Interviewer: The target is a DUF3791 domain-containing protein from Bacteroidales, possibly just one domain of it. Its sequence is MSVQRKPDMQHLPPDIDRILLGGRIGIIANAIAGKLDIDSVRALELFYESETCKHLHDKTTGLYLFGDLYIAEEFLQELQKRQ

Our starting antibody Fv, numbered sequentially along each chain, is VH: QVQLVESGGGVVQPGRSLRLSCAASGFTFSDSHMHWIRQSPGKGLEWVAIIIKYTDTAYYADSVKGRFTISRDNSKNTLYLQMNSLRAEDTAVYYCAKNKDSDDPGLLVFGVWGQGTTVTVSS VL: DIQMTQSPSTLSTSVGDRVTITCRASQSVSNKLAWYQQKPGKAPKLLIYKASSLQSGVPSRFSGSGSGTEFTLTISSLQPDDFATYYCQQYDGPITFGQGTKLEIK

Structure prediction before any mutation:
């Protein structure tokens, strides 16, 4: 019996979810960059530190169910409230 | 068969409040995201709010944030929309809708609609 | 907000015609687009989701295509039951609908 053939298979769903969410964050950051007229790397840094990003990773909020442009708009509204 | 029946519409003056109800049957109510959508001659179809299954987390259109509250009572299979500080532009037919079931979490489309209830906000 | 613009606003057609209705988004919404049919006095009914996926129970004469900013709904051979108003909806941003296209009998 080889239990070893199972450990890497059981990491696939969580690792795949993180990879897919990482791709979405790139799209979200590009949308933010366009709206704020800043470069994409700066938009990405701002987004990673945001409460919106925390809520995106927290499945109980349901934010991940929305499209990338919705999530970008949530971030922009969060940024306005800080000002 | 899935059924949604709205009630509670009426004629009210600006600044007043109204609560809409949506009675649901034919599906496991607590397992569905539920929405309110409204339709008016001037603005057409407008999404209003969603309540997320299980957690009851709510999201709102900007035009109603701070004035409207979506909620539900799973023991009664009933969805609610509390509408405060009503304005003339809130005049519409209000529909409740069940989100389409899917393995795709990003699918926000309205698989089943109620018949609608009319809200008129007029002086 | 993402504006959804439908064309034409009204289309006079005959039973048996091939009908194409267009929906344009003010920015890309990828494939996150749905189509609805609404008859007078009734709620809308879902026809198409994800731009081209046919909802269960919808006749196969309905089809959707497109991605990004331009989408079409096609009815391959119009039936009497198809005279209605059609709406597109995007769900990539805050949900918005097109203004509608009314199909009328010629």
């Amino acid at each position: 019996m080889s239990v070893q053939r199972k450990p890497d298979m059981q990491h696939l769903p969580p690792d795949i979810d993180r990879i897919l969410l990482g791709g979405r964050i790139g799209i979200i950051a590009n949308a933010i960059a366009g709206k704020l007229d800043i470069d994409s790397v700066r938009a990405l840094e701002l987004f990673y530190e945001s409460e919106t990003c925390k809520h995106l990773h927290d499945k109980t909020t349901g934010l991940y169910l929305f499209g990338d442009l919705y999530i970008a708009e949530e971030f922009l509204q969060e940024l306005q409230k800080r000002q | 068969q899935v059924q949604l029946v709205e009630s509670g519409g009426g004629v009210v003056q600006p600044g007043r409040s109204l609560r809409l109800s949506c009675a649901a049957s034919g599906f496991t109510f607590s397992d569905s995201h539920m929405h309110w959508i409204r339709q008016s001659p001037g603005k057409g179809l407008e999404w209003v709010a969603i309540i997320i299954k299980y957690t009851d987390t709510a999201y709102y259109a900007d035009s109603v944030k701070g004035r409207f509250t979506i909620s539900r009572d799973n023991s009664k299979n009933t969805l609610y929309l509390q509408m405060n500080s009503l304005r003339a532009e809130d005049t519409a037919v209000y529909y409740c809708a069940k989100n389409k079931d899917s393995d795709d979490p990003g699918l926000l489309v309205f698989g089943v609609w109620g018949q609608g209830t009319t809200v008129t906000v007029s002086s | 907000d993402i504006q959804m613009t439908q064309s034409p606003s009204t289309l006079s057609t005959s039973v048996g015609d091939r009908v194409t209705i267009t929906c344009r988004a003010s920015q890309s919404v990828s494939n996150k687009l749905a189509w609805y049919q609404q008859k007078p006095g009734k709620a809308p009914k879902l026809l198409i989701y994800k731009a081209s996926s046919l909802q269960s129970g919808v006749p196969s004469r309905f089809s959707g295509s497109g991605s990004g900013t331009e989408f079409t709904l096609t009815i391959s051979s119009l039936q009497p039951d198809d005279f209605a108003t059609y709406y597109c909806q995007q769900y990539d941003g805050p949900i918005t609908f097109g203004q509608g296209t009314k199909l009328e009998i010629k």

Where is the site?

Designer: Mainly along target Thr60 to Tyr70, where short helices and loops present Leu65, Phe66, Leu69 and exposed backbone. All structures and effects here come from a prediction model's assessment of the interface, not from measurement.

Interviewer: What happens with heavy-chain T57I and light-chain D92E?

Designer: Thr57 touches target Thr61 and hydrogen-bonds to Thr60's backbone; Asp92 bonds to the target backbone from Asp68 to Tyr70. Predicted binding is improved, making this the current lead. Ile57 keeps only the Thr61 contact, while the longer Glu92 adds a bond to Leu69's backbone and touches Gly67. That reach may help, though both substitutions could contribute.

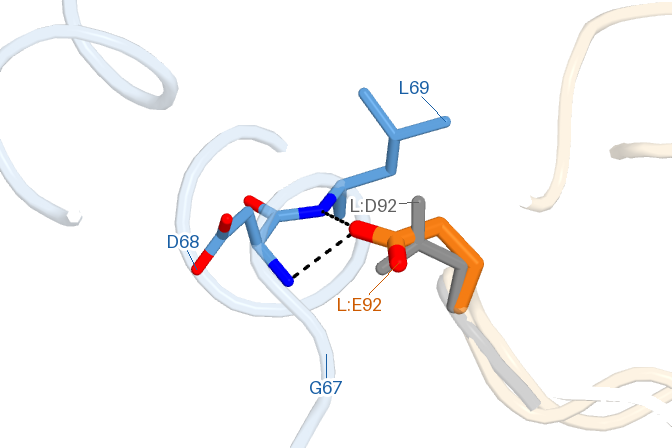
Light-chain D92E beside target Gly67, Asp68 and Leu69, with the old side chain gray, the new one orange and target residues blue. Throughout, dashed lines are the polar contacts of just the one model drawn; the text goes by what most predictions agree on, which may be fewer bonds.

Interviewer: And heavy-chain D103T?

Designer: Asp103, in CDR-H3, only grazes target Gln10. The substitution is predicted to be tolerated, without displacing the lead. Threonine makes no lasting contact, so this position probably matters little.

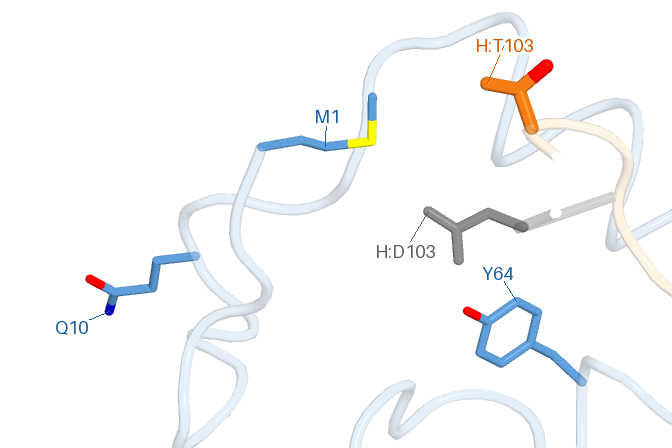
Heavy-chain D103T with target Met1, Gln10 and Tyr64.

Interviewer: What about heavy-chain D101E, nearby?

Designer: Asp101 has no consistent target contact. Predicted binding is unchanged, and the lead stays. Glutamate keeps the charge and still finds no partner.

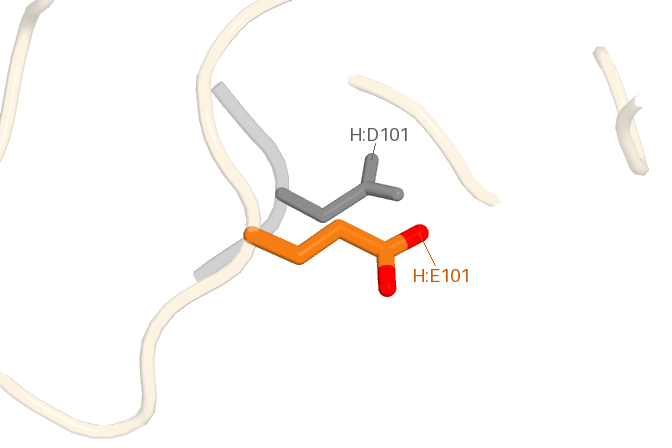
Heavy-chain D101E, with no target residue close enough to draw.

Interviewer: Suppose we combine heavy-chain I52P and L108M?

Designer: Ile52 rests against target Thr61 and Gly62, Leu108 against Leu65 and Phe66. Computed binding goes down. Methionine keeps both partners, while proline trades Thr61 for Leu65. Proline may constrain CDR-H2 awkwardly, but the two effects cannot be separated.

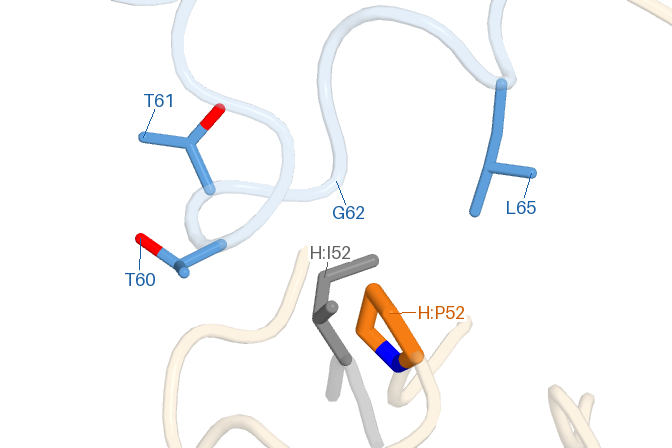
Heavy-chain I52P with target Thr60, Thr61, Gly62 and Leu65.

Interviewer: How do heavy-chain H33G and light-chain G93F fare?

Designer: His33 lies against target Leu65; Gly93 skims Leu69 and Tyr70. The variant is far less likely to bind, by the model, which cannot place it reliably. With no contacts to read, I can only suspect lost support for Leu65 or crowding of CDR-L3.

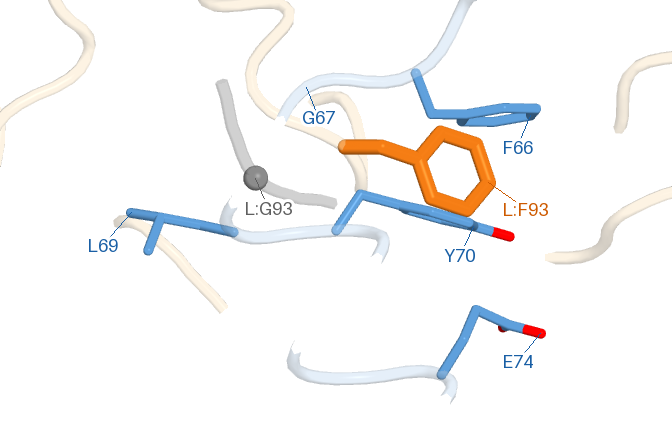
Light-chain G93F laid onto the earlier design's pose, near target Phe66, Leu69 and Tyr70.

Interviewer: What does heavy-chain I57R do?

Designer: Ile57 touches target Thr61. Arginine is predicted to be advantageous and joins the lead. It keeps that contact and hydrogen-bonds to target His55, while heavy-chain Gly106 and Leu107 gain backbone bonds to target Tyr64 and Leu65. A long, polar-tipped side chain may suit this edge of the site.

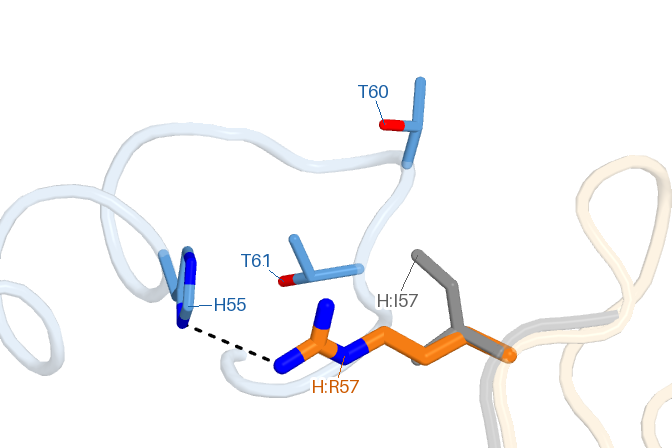
Heavy-chain I57R with target His55, Thr60 and Thr61.

Interviewer: Take heavy-chain Y59I with light-chain E92R.

Designer: Tyr59 bonds to target Thr61's backbone and nestles against Thr61, Leu63 and Phe66. Glu92 grips the target's Asp68 to Tyr70 backbone, despite sharing Asp68's charge. Computed binding drops sharply. Arg92 forms a salt bridge with Asp68 but loses the side-chain bonds to backbone, and Ile59 retains only Phe66. Those losses apparently outweigh the charge pairing.

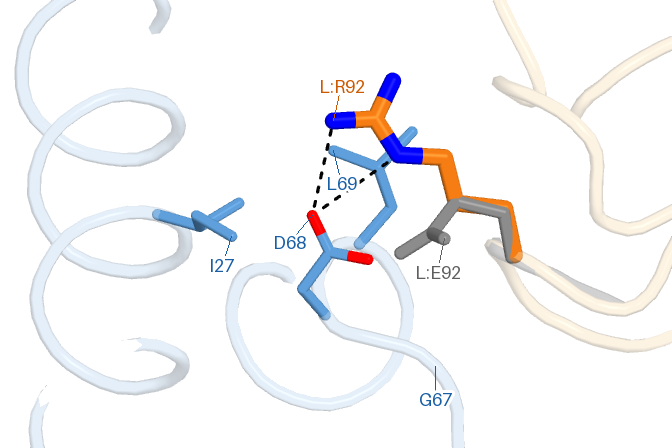
Light-chain E92R with target Ile27, Gly67, Asp68 and Leu69.

Interviewer: And heavy-chain P105W with L107V?

Designer: Pro105 leans on target Tyr64, and Leu107 shares a backbone bond with Leu65. Predicted binding is reduced. Tryptophan adds target Leu20 and Arg24, but valine loses the bond. Losing proline's rigidity or adding valine's branching may unsettle CDR-H3.

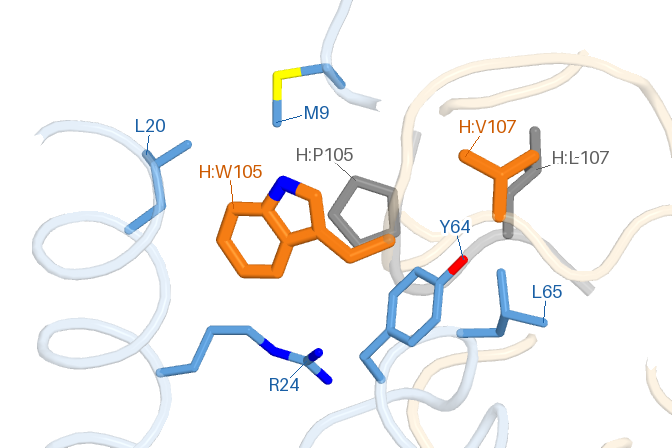
Heavy-chain P105W and L107V with target Leu20, Arg24, Tyr64 and Leu65.

Interviewer: What if heavy-chain L107V accompanies Y59R instead?

Designer: Leu107 holds target Leu65's backbone, and Tyr59 holds Thr61's. This pair is predicted to be severely damaging. Arg59 forms a salt bridge with target Glu74 but leaves Thr61, and both Val107 and heavy-chain Gly106 lose their backbone bonds. Again, a salt bridge seems poor compensation.

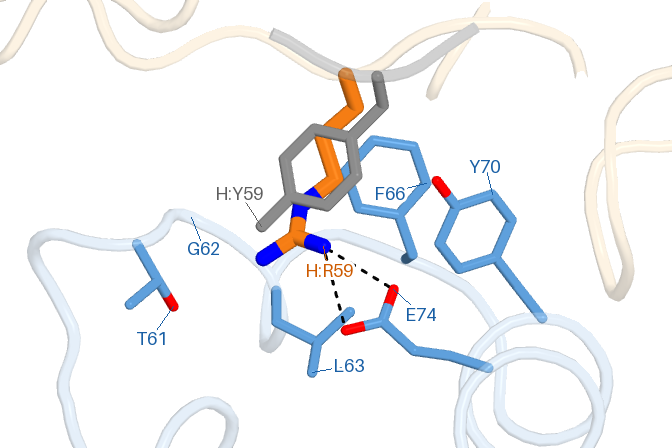
Heavy-chain Y59R with target Thr61, Leu63, Phe66, Tyr70 and Glu74.

Interviewer: How about heavy-chain R57K and light-chain G93Y?

Designer: Arg57 contacts target His55 and Thr61, while Gly93 brushes Leu69 and Tyr70. By the model, the result is much less likely to bind. Lysine loses His55; tyrosine presses against target Leu69, Tyr70 and Glu73, and CDR-H3 loses its bonds to Leu65. A ring here may shift the docking, though neither substitution is isolated.

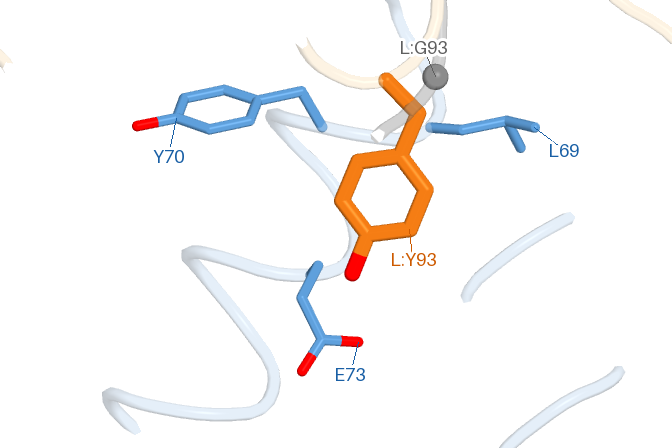
Light-chain G93Y with target Leu69, Tyr70 and Glu73.

Interviewer: What comes of heavy-chain R57L and P105I?

Designer: Arg57 bonds to target His55, and Pro105 meets Tyr64. Computed binding goes down. Leucine keeps only Thr61, while isoleucine adds target Arg24. Heavy-chain Gly106 loses its bond to Leu65, perhaps because the loop shifts without proline.

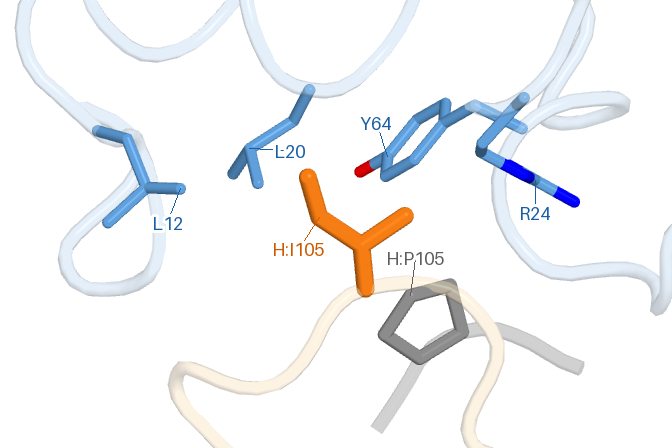
Heavy-chain P105I with target Leu20, Arg24 and Tyr64.

Interviewer: Consider heavy-chain Y59T with light-chain E92L.

Designer: Both original side chains bond to target backbone, Tyr59 at Thr61 and Glu92 at Asp68 and Leu69. Predicted binding is greatly reduced. Threonine reaches only target Phe66, and leucine keeps the backbone-to-backbone bonds but has no polar tip. Either loss could be responsible.

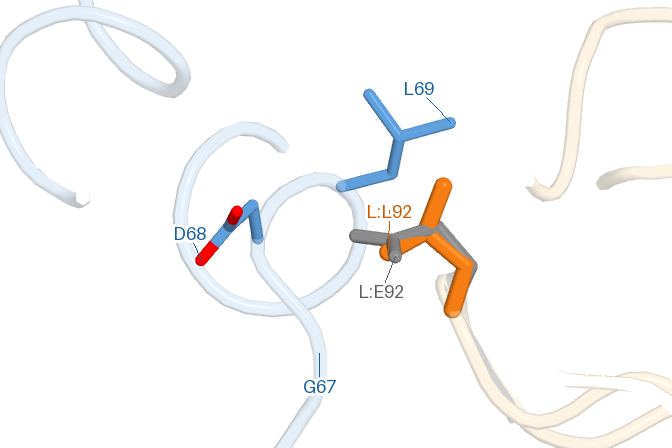
Light-chain E92L with target Gly67, Asp68 and Leu69.

Interviewer: What does heavy-chain I50W do alone?

Designer: Ile50 sits against target Phe66. The substitution is predicted to be strongly damaging. Tryptophan adds target Gly62 and Leu65, but heavy-chain Thr55 lets go of target Thr60, and heavy-chain Gly106 loses its Tyr64 bond. The large ring probably wedges neighboring contacts apart.

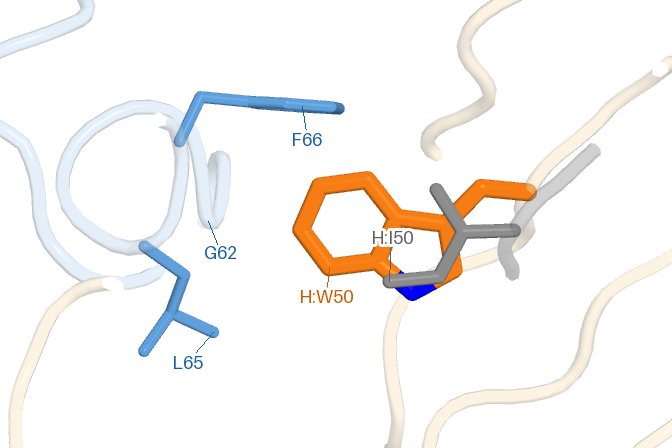
Heavy-chain I50W with target Gly62, Leu65 and Phe66.

Interviewer: And heavy-chain I50W together with light-chain Y91N?

Designer: Ile50 meets target Phe66, and Tyr91 shares a backbone bond with Gly67. Computed binding again falls steeply. Asparagine preserves that bond, but the same Thr60 and Tyr64 contacts vanish, so tryptophan is probably enough to explain it.

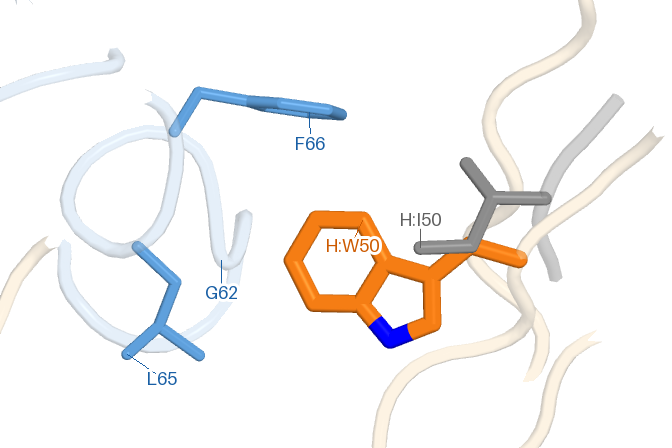
Heavy-chain I50W with target Gly62, Leu65 and Phe66.

Interviewer: What about reverting with light-chain E92D?

Designer: Glu92's side chain reaches the backbone of both target Asp68 and Leu69. Aspartate leaves the design far less likely to bind, by the model. It loses the side-chain bond to Leu69, and CDR-H3 loses two backbone bonds. Since the charge is identical, length appears to matter.

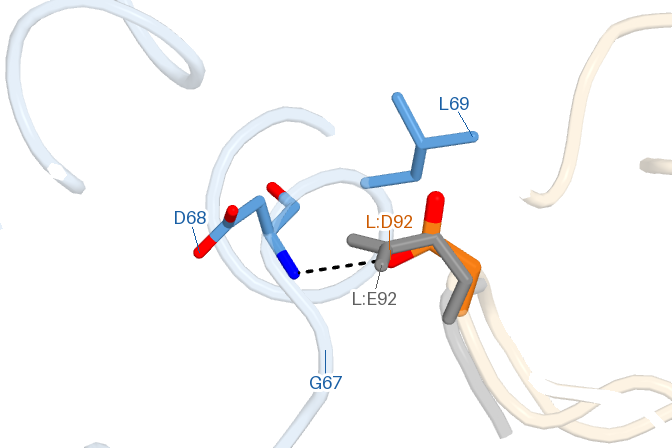
Light-chain E92D with target Gly67, Asp68 and Leu69.

Interviewer: Then heavy-chain N99H with light-chain E92Q?

Designer: Asn99 has no stable target contact, and Glu92 holds the backbone beside negatively charged target Asp68. Computed binding goes up, and both substitutions enter the current lead. Histidine settles against target Leu65. Glutamine keeps glutamate's length, sheds its charge and bonds to Asp68's side chain as well as its backbone. Added packing and relieved repulsion could each help.

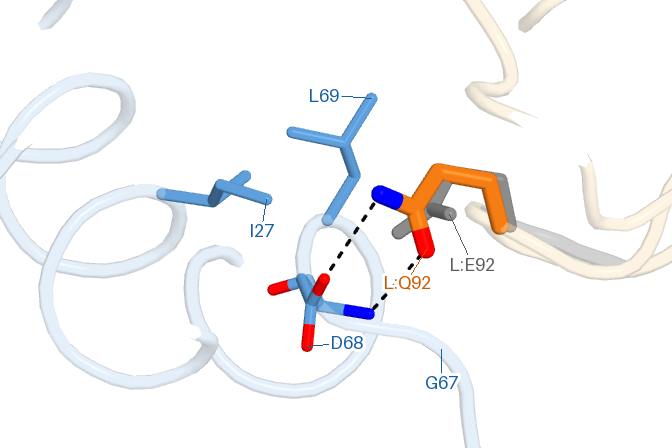
Light-chain E92Q with target Ile27, Gly67, Asp68 and Leu69.

Interviewer: How does the lead take heavy-chain R57P and G106S?

Designer: Arg57 now touches only target Thr61, and Gly106 bonds to Tyr64's backbone. The pair is predicted to be damaging. Proline keeps Thr61, but serine loses the bond, and heavy-chain His99 leaves target Leu65. The loop may need glycine's flexibility, although proline could also be responsible.

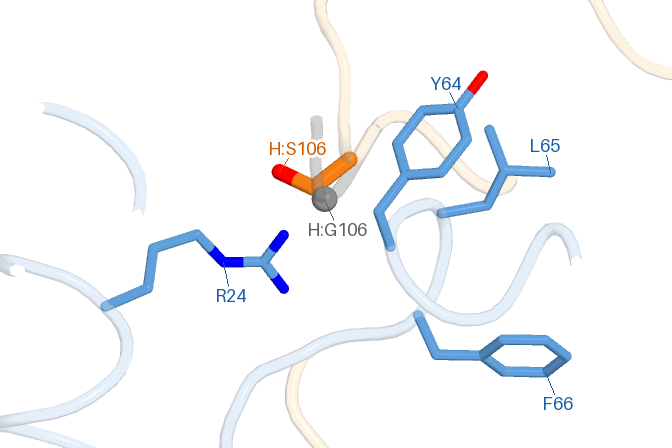
Heavy-chain G106S with target Arg24, Tyr64, Leu65 and Phe66.

Interviewer: And heavy-chain R57T by itself?

Designer: Arg57 rests on target Thr61. Predicted binding is essentially unchanged, so the lead keeps arginine. Threonine makes the same contact, suggesting that arginine's earlier advantage depends on the surrounding design.

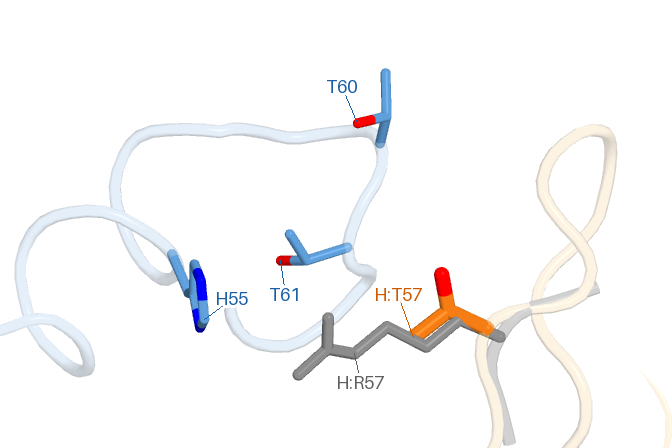
Heavy-chain R57T with target His55, Thr60 and Thr61.

Interviewer: Which design is best overall?

Designer: The one carrying heavy-chain T57R and N99H with light-chain D92Q. Its interface is confidently modelled, and its predicted binding is greatly improved over the start. Its sequence is VH: QVQLVESGGGVVQPGRSLRLSCAASGFTFSDSHMHWIRQSPGKGLEWVAIIIKYTDRAYYADSVKGRFTISRDNSKNTLYLQMNSLRAEDTAVYYCAKHKDSDDPGLLVFGVWGQGTTVTVSS VL: DIQMTQSPSTLSTSVGDRVTITCRASQSVSNKLAWYQQKPGKAPKLLIYKASSLQSGVPSRFSGSGSGTEFTLTISSLQPDDFATYYCQQYQGPITFGQGTKLEIK

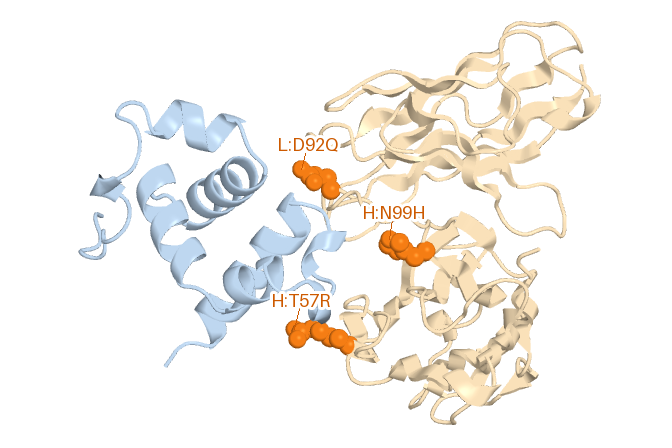
The whole final complex, target pale blue and binder pale orange, with side chains that differ from the start as orange spheres.

Interviewer: What does this target want from a binder?

Designer: The predictions favor snug packing around its Leu65 and Phe66, with hydrogen bonds to its exposed backbone. Heavy-chain His33 and His99 cover target Leu65, while heavy-chain Trp47, Ile50, Tyr59 and Leu108 surround Phe66. Heavy-chain Thr55 and Tyr59 supply hydroxyls to the backbone of target Thr60 and Thr61, and heavy-chain Gly106 and Leu107 pair with that of Tyr64 and Leu65. Light-chain position 92 suits a polar side chain of glutamine's or glutamate's length. Heavy-chain position 57 accepts arginine or threonine, and 101 and 103 appear permissive.

The clearest things to avoid are tryptophan at heavy-chain 50 and aspartate at light-chain 92. On evidence from paired substitutions only, the predictions also favor keeping heavy-chain Tyr59, the heavy-chain Pro105 to Leu107 stretch and light-chain Gly93, even when a replacement offers extra contacts or a salt bridge.